Fitting a nanobody to a bacterial mercury transport protein

The site considered here, on the periplasmic component of a bacterial mercuric transport protein, poses a problem of mixed chemistry. A helix and a neighbouring strand expose hydrophobic side chains among lysines and glutamates, so a binder must cover nonpolar surface while accommodating charges of both signs. All structures and effects described here are computed rather than measured.

The target sequence is: MKTLALMSLFVLTSLNALAAPKTVTLEVPTMNCVTCPFTVEKALQKVDGVSKAEVTFKTKLAVVTFDDEKSTVKALTEATTNAGYPSTLKE

The starting binder, a 116-residue nanobody, is: QVQLVESGGGLVRTGGSLRLSCAASGSLSPYPAVKWYRQAPGLQREWIATIWIDGDTDYASSVEGRFTGSRENEETVYLYLNNLEPEDTAVYYCEVFDSYTGESYWGQGTQVTVSS

Computed backbone of the complex, before any changes:
């Protein structure tokens, strides 16, 4: 019984160390129309692991929150490029 | 600027269902999507669903298959919560994001409580 309790605590601590979402900012300079952000936002949201994509016309920026165990910055920039809006990571 | 009001929350037993509403003070057509979030006590606000202006939807894996979003009309969006579990207990919020200005508008939230 004591060893099972220790194993349970160990498993719980391992689960607590899983998956913190990552937030990155992409520059999307070719967004030249007021409806362009919808296309970009939807393309980003469709990427597996994306939980939030906020795309702003005035700044030409896309702020993306995603699970980096499921996706990468490369997958994000490829998604916007395939939608017609090439993007780059803003450092 | 739009104002949003969530409703339809309440107390329900495990396995039960609820329909949440997000009612806008004006047309939602300027916004590319209505998004649903929830916040359990002591936790960060969690995205759960996006209902796009074109009728398409996206869901977080924690709710996919159980929750369904739809647009009723230009001012109202629903979120159907099915097969509810105690872990779904939270305040549920709807939000729109103004892609031109970068501003978000949130409702006040509606409480959902799922008892065993």
């Amino acid at each position: 019984m004591k060893t099972l309790a220790l194993m349970s605590l160990f498993v719980l601590t391992s689960l607590n160390a899983l998956a913190a979402p990552k937030t990155v900012t992409l520059e999307v300079p070719t967004m030249n129309c007021v409806t362009c952000p919808f296309t970009v936002e939807k393309a980003l949201q469709k990427v597996d692991g994306v939980s939030k994509a906020e795309v702003t016309f005035k700044t030409k920026l896309a702020v993306v929150t995603f699970d980096d165990e499921k996706s990468t910055v490369k997958a994000l920039t490829e998604a916007t490029t395939n939608a017609g809006y090439p993007s780059t990571l803003k450092e | 600027q739009v104002q949003l009001v969530e409703s339809g929350g309440g107390l329900v037993r495990t396995g039960g269902s609820l329909r949440l509403s997000c009612a806008a003070s004006g047309s939602l057509s300027p916004y590319p999507a209505v998004k649903w979030y929830r916040q359990a006590p002591g936790l960060q606000r969690e995205w759960i669903a996006t209902i796009w202006i074109d009728g398409d939807t996206d869901y977080a894996s924690s709710v996919e298959g159980r929750f369904t979003g739809s647009r009723e009309n230009e001012e109202t969006v629903y979120l159907y919560l099915n097969n509810l579990e105690p872990e779904d207990t939270a305040v549920y919020y709807c939000e729109v994001f103004d892609s031109y200005t970068g501003e978000s508008y949130w409702g006040q939230g509606t409480q959902v409580t799922v008892s065993s």

Residues are numbered sequentially along each chain, without an antibody numbering scheme. At the start, the binder's CDR2 lies against the target helix bearing F38, E41, K42, Q45 and K46, while CDR3 meets the target stretch from E54 to K58. Each trial edits the best design so far, called the reference, and is compared with it. Edits always refer to the binder.

Trial 1 combines P32->M and K35->H in CDR1 with S99->L in CDR3, and is predicted to diminish binding sharply. In the reference, P32 rests on target F38, S99 lies against target P37, and K35 makes both a salt bridge with target E41 and a hydrogen bond to the backbone of target A53. Histidine is shorter than lysine and mostly neutral, so it may sustain neither bond. The variant has no reliable modelled pose, however, so its own contacts are unknown.

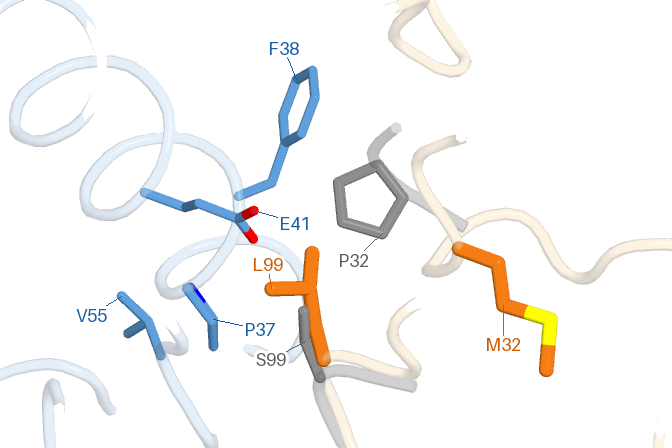
S99->L and P32->M near target P37, F38, E41 and V55, with old side chains in gray, new ones in orange and target residues in blue. Only one of the repeated predictions is pictured each time, with dashes for its possible hydrogen bonds; the text follows the consensus of the predictions, so the two can differ.

Trial 2 introduces W52->S, D54->N and S104->T, which are also predicted to diminish binding greatly. The binder's W52 spans target F38, E41, K42 and Q45, an area serine cannot cover, and asparagine lacks the charge with which binder D54 pairs with target K42. These CDR2 losses seem likelier causes than the edit at the peripheral S104, though no dependable pose emerges to check this.

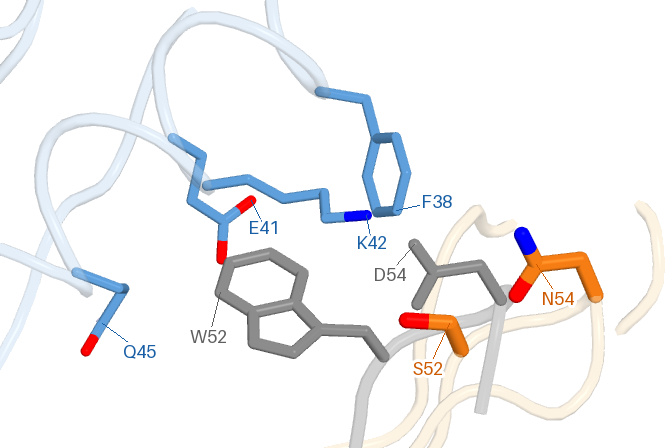
W52->S and D54->N beside target F38, E41, K42 and Q45.

In trial 3, K35->V, T57->Y and F97->H are predicted to diminish binding severely, leaving the pose uncertain. Valine cannot form a salt bridge with target E41. Histidine offers a smaller, more polar ring where the binder's F97, in CDR3, lies on target E54 and V55. Binder T57 only grazes target K46, so the role of tyrosine there is unclear.

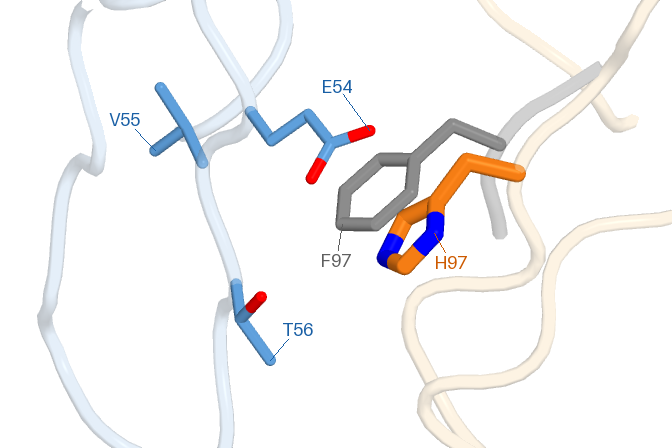
F97->H near target E54, V55 and T56, with the variant laid onto the earlier design's pose.

Trial 4 makes P32->R, F97->W and S104->D, and the set is predicted to diminish binding. The binder's R32 still touches target F38, while W97 keeps contact with target E54 and trades packing on V55 for a hydrogen bond to its backbone. Binder D104 brings a negative charge close to target E54, and binder I53 and S99 lose their contacts with target F38 and P37, respectively. Repulsion and looser packing may together outweigh the new bond.

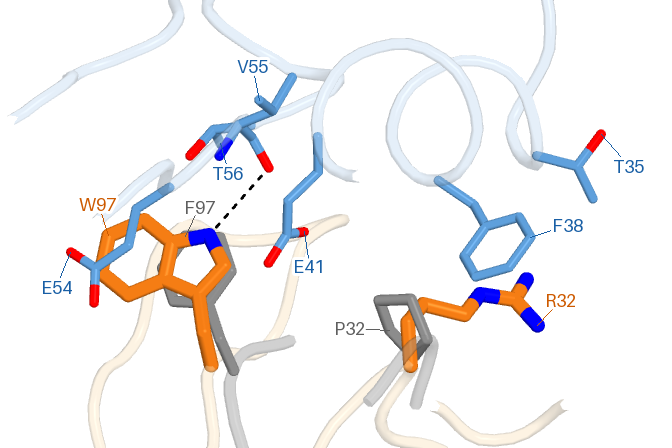
F97->W and P32->R with target residues including F38, E41, E54 and V55.

For D56->G, T57->S and Y100->S, tested in trial 5, the prediction is greatly diminished binding. No credible complex results. Glycine removes the carboxylate through which binder D56 pairs with target K42 and K46, and serine removes the ring that binder Y100 lays on target F57 and K58. Either loss could matter, probably more than trimming the marginal binder T57.

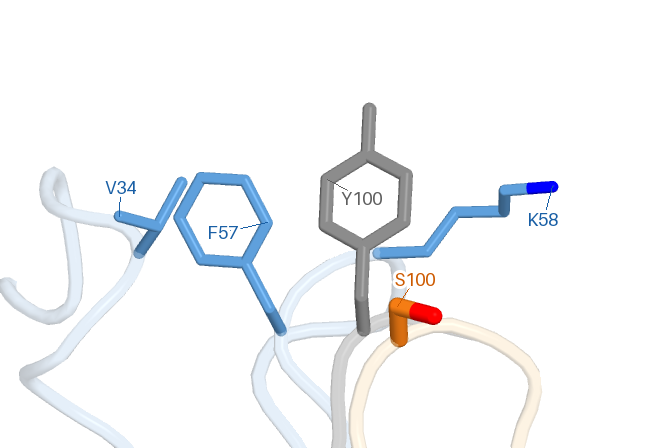
Y100->S near target V34, F57 and K58.

Trial 6 brings together P32->F, D58->Q and S99->A, and is predicted to boost binding. Where proline touched only target F38, the binder's F32 covers both P37 and F38, plausibly burying more hydrophobic surface. Binder Q58 gives up the salt bridge to target K46 but forms a hydrogen bond to the backbone of target Q45. Binder A99 no longer packs against target P37, yet keeps its backbone hydrogen bond with target F57, which needs no particular side chain. The gain belongs to the set, and all three edits enter the reference.

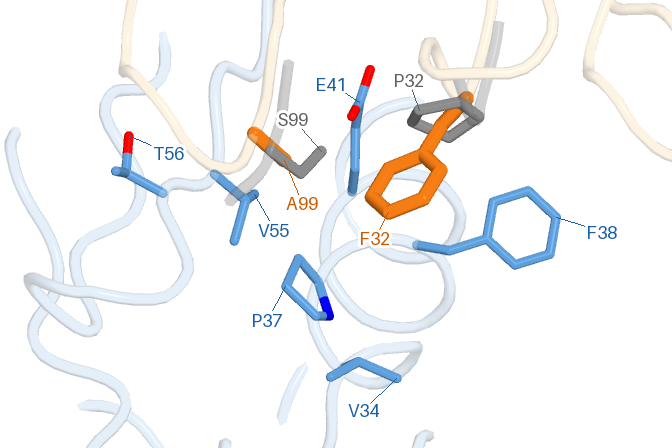
S99->A and P32->F with target residues including P37, F38 and V55.

Trial 7 applies Q58->E, F97->Y, A99->P and G102->Y. Together they are predicted to diminish binding steeply, and the binder cannot be placed with confidence. Proline has no amide hydrogen and restricts the backbone, which could disrupt the bond between binder position 99 and target F57. The other edits add charge beside target Q45, a hydroxyl near target V55 and bulk near target T56.

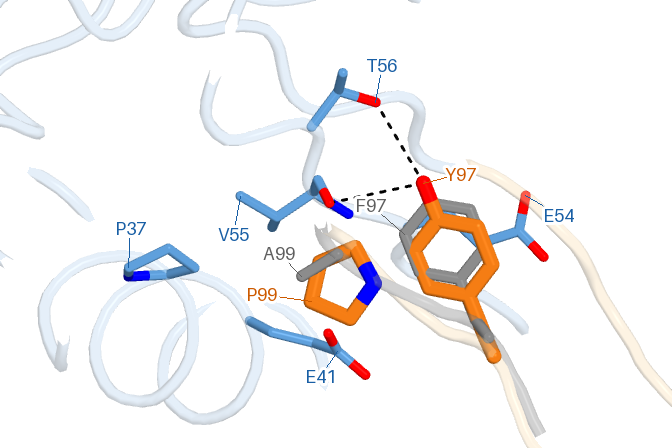
F97->Y and A99->P near target P37, E41, E54, V55 and T56.

With F32->Y, W52->Y, Q58->D and F97->Y, trial 8 is predicted to diminish binding by a wide margin. The binder's Y32 bonds to the backbone of target V34 but leaves P37, and its Y97 bonds to target T56 but leaves V55. Binder Y52 keeps target F38 and K42 while losing E41 and Q45. Binder D58 regains the salt bridge to target K46 at the cost of the bond to Q45, and binder Y100 adds a backbone bond with target K58. The new polar contacts apparently fail to repay the lost packing.

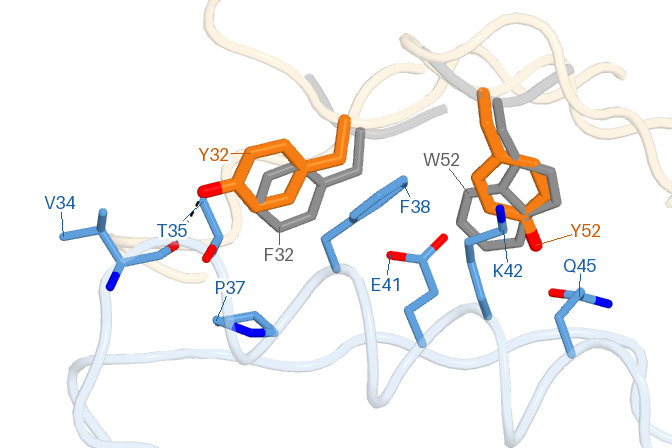
W52->Y and F32->Y with target residues including V34, P37, F38, E41, K42 and Q45.

The edits of trial 9, I53->V, E95->K, Y100->E and S104->A, are predicted to boost binding. The binder's E95 sat near target E54, like charge against like, and K95 turns that repulsion into a salt bridge. Binder V53 touches target F38 as isoleucine did. Meanwhile, binder E100 gives up the tyrosine's contacts with target V34 and F57, and binder A104 loses a hydrogen bond to target E54. The charge reversal is thus the likeliest source of the gain, though it is not tested alone. All four edits are carried forward.

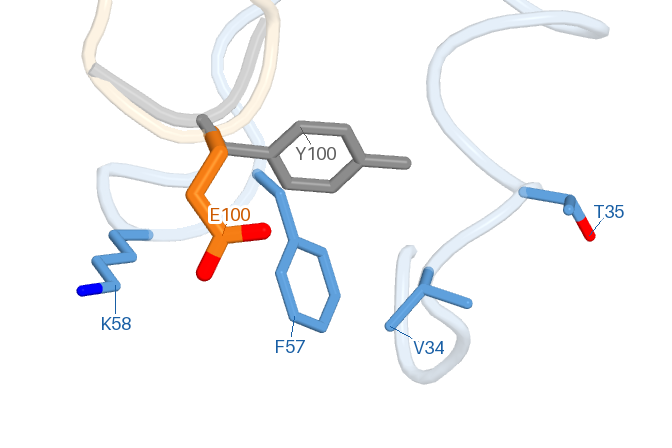
Y100->E near target V34, T35, F57 and K58.

Trial 10 tests F32->Q, D56->S, T101->L and G102->Y, with binding predicted to diminish greatly. Glutamine replaces the ring over target P37 and F38 with a polar group, and serine removes a charged partner of target K42. The other two edits enlarge CDR3 residues that only brush target T56. Without a trustworthy pose, their shares cannot be separated.

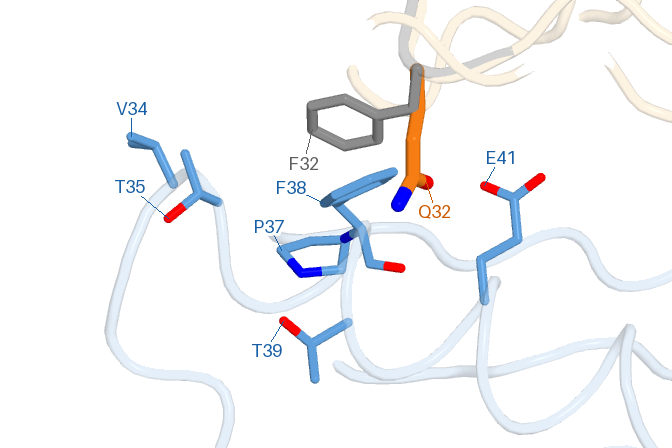
F32->Q near target V34, P37 and F38, with the variant laid onto the earlier design's pose.

In trial 11, K35->R, K95->Y and E100->Y are predicted to diminish binding sharply. The binder's R35 retains the links to target E41 and A53 but loses a hydrogen bond that lysine makes to target Q45 in this reference. Binder Y95 packs against target E54 and hydrogen bonds to it, without the salt bridge. Binder Y100 recovers packing on target F57 and K58, so the result suggests that this packing is worth less than the two lysines.

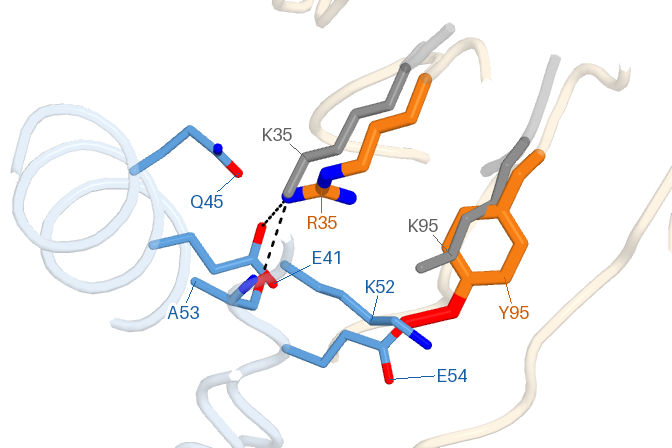
K35->R and K95->Y beside target E41, Q45, K52, A53 and E54.

Trial 12 joins K35->R with T50->I, D54->G and F97->V, and is predicted to diminish binding heavily, with no settled pose. Glycine deletes a side chain that touches target F38 and pairs with target K42, while valine probably cannot cover target E54 and V55 as the ring does. Arginine again alters the partner of target E41, and isoleucine adds bulk near target Q45.

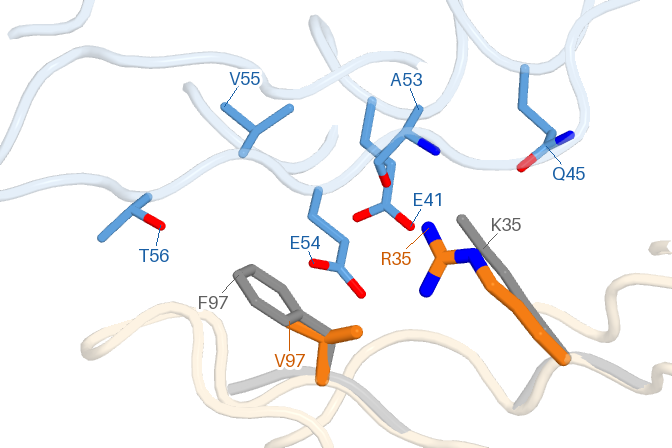
K35->R and F97->V near target E41, Q45, A53, E54 and V55, with the variant laid onto the earlier design's pose.

F32->N, A33->G, T50->D and F97->L make up trial 13, for which binding is predicted to diminish drastically. The binder loses its rings over target P37 and F38 and over target E54 and V55. Glycine may also loosen CDR1, and aspartate adds charge near target Q45. These remain inferences, since the modelled pose is unreliable.

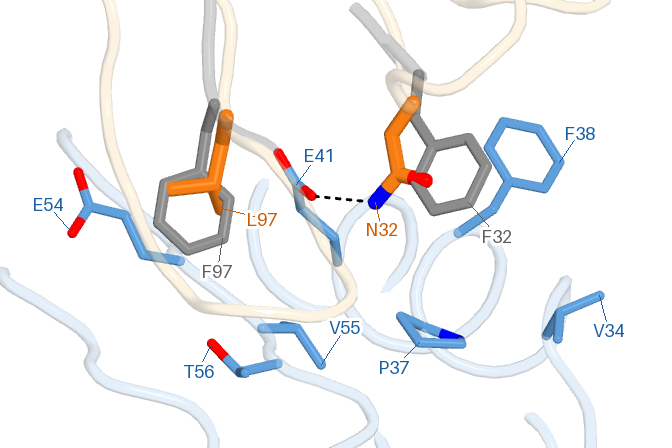
F32->N and F97->L with target residues including P37, F38, E54 and V55.

Trial 14 makes D54->E, F97->R and E100->L, which are predicted to diminish binding. The binder's new glutamate preserves the contacts with target F38 and K42. Binder R97 trades packing on target V55 for a bond to its backbone, and adds a salt bridge to target E41 and a bond to T56. Binder L100 reaches target V34, F57 and K58, and binder T101 now touches K58 too. Elsewhere, binder K35 loses its bond to target Q45, and framework Y37 its bond to the backbone of target S51. The contacts do not clearly explain the decline, although burying an arginine may be costly.

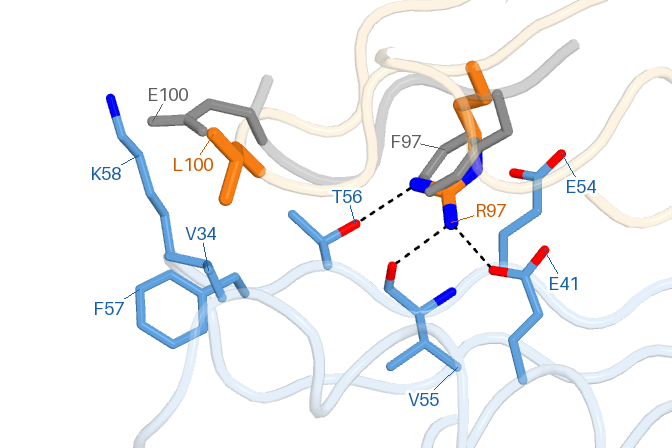
F97->R and E100->L with target residues including V34, E41, E54, V55, F57 and K58.

In trial 15, the combination of F32->L, A33->D, T50->I and A99->V is predicted to diminish binding greatly, and yields no convincing pose. Leucine offers target P37 and F38 less flat surface, aspartate puts a like charge near target E41, and isoleucine may crowd target Q45. Branched valine could hinder the binder backbone's approach to target F57.

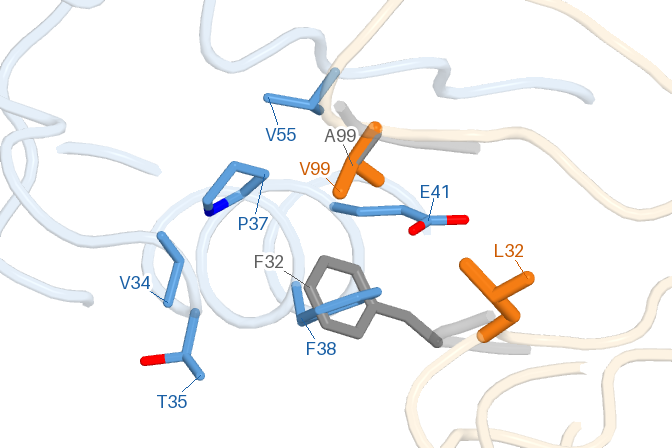
A99->V and F32->L with target residues including P37, F38, E41 and V55.

Trial 16 combines F32->Y, D54->I and A99->I, and is predicted to diminish binding severely. The pose is again unresolved. Tyrosine adds a hydroxyl beside the hydrophobic target P37 and F38, one isoleucine removes a salt bridge to target K42, and the other may crowd the backbone bond with target F57.

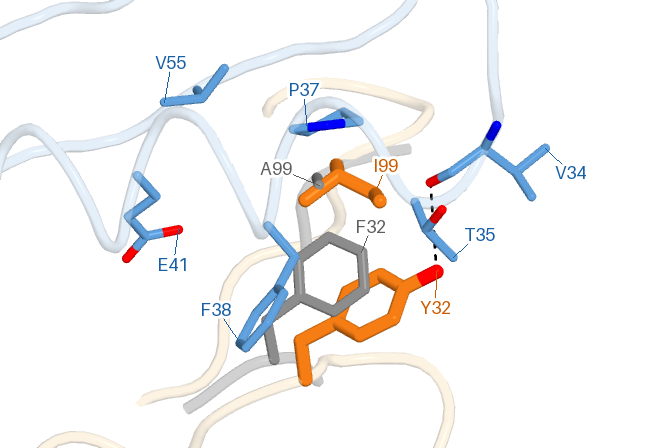
F32->Y and A99->I with target residues including V34, P37, F38 and V55.

The best design overall is that of trial 9, carrying P32->F, I53->V, D58->Q, E95->K, S99->A, Y100->E and S104->A. Its interface is modelled with confidence, and these edits are predicted to boost binding greatly over the start.

Its sequence is: QVQLVESGGGLVRTGGSLRLSCAASGSLSPYFAVKWYRQAPGLQREWIATIWVDGDTQYASSVEGRFTGSRENEETVYLYLNNLEPEDTAVYYCKVFDAETGEAYWGQGTQVTVSS

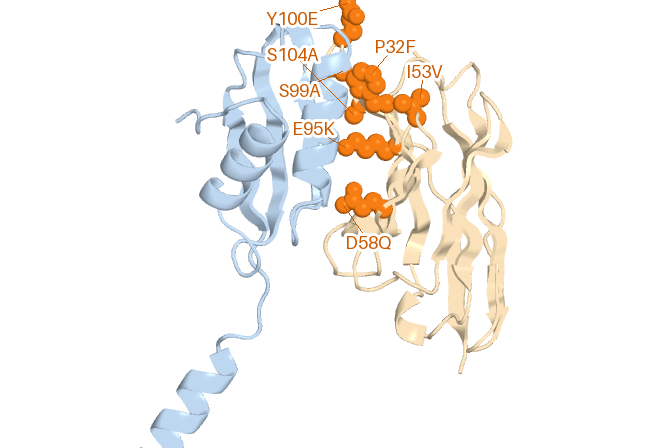
The whole final complex, with the target in pale blue, the binder in pale orange and side chains that differ from the start as orange spheres.

Because every trial changes several residues, preferences at single positions are inferences. The predictions favor three aromatic anchors on the binder: F32 on target P37 and F38, W52 across the target helix from F38 to Q45, and F97 on target E54 and V55. Around them they favor matched charges, with binder K35 facing target E41, binder K95 facing target E54, and binder D54 and D56 flanking target K42. Binder Q58 suits target Q45, framework W47 covers target Q45 and S51, and a small residue at binder position 99 suits the backbone bond with target F57. An aromatic ring at binder position 100 appears dispensable. The predictions weigh against acidic groups near target E54, bulky side chains or proline at binder position 99, removing the charges that meet target E41 and K42, and trading the anchors' packing for extra hydrogen bonds.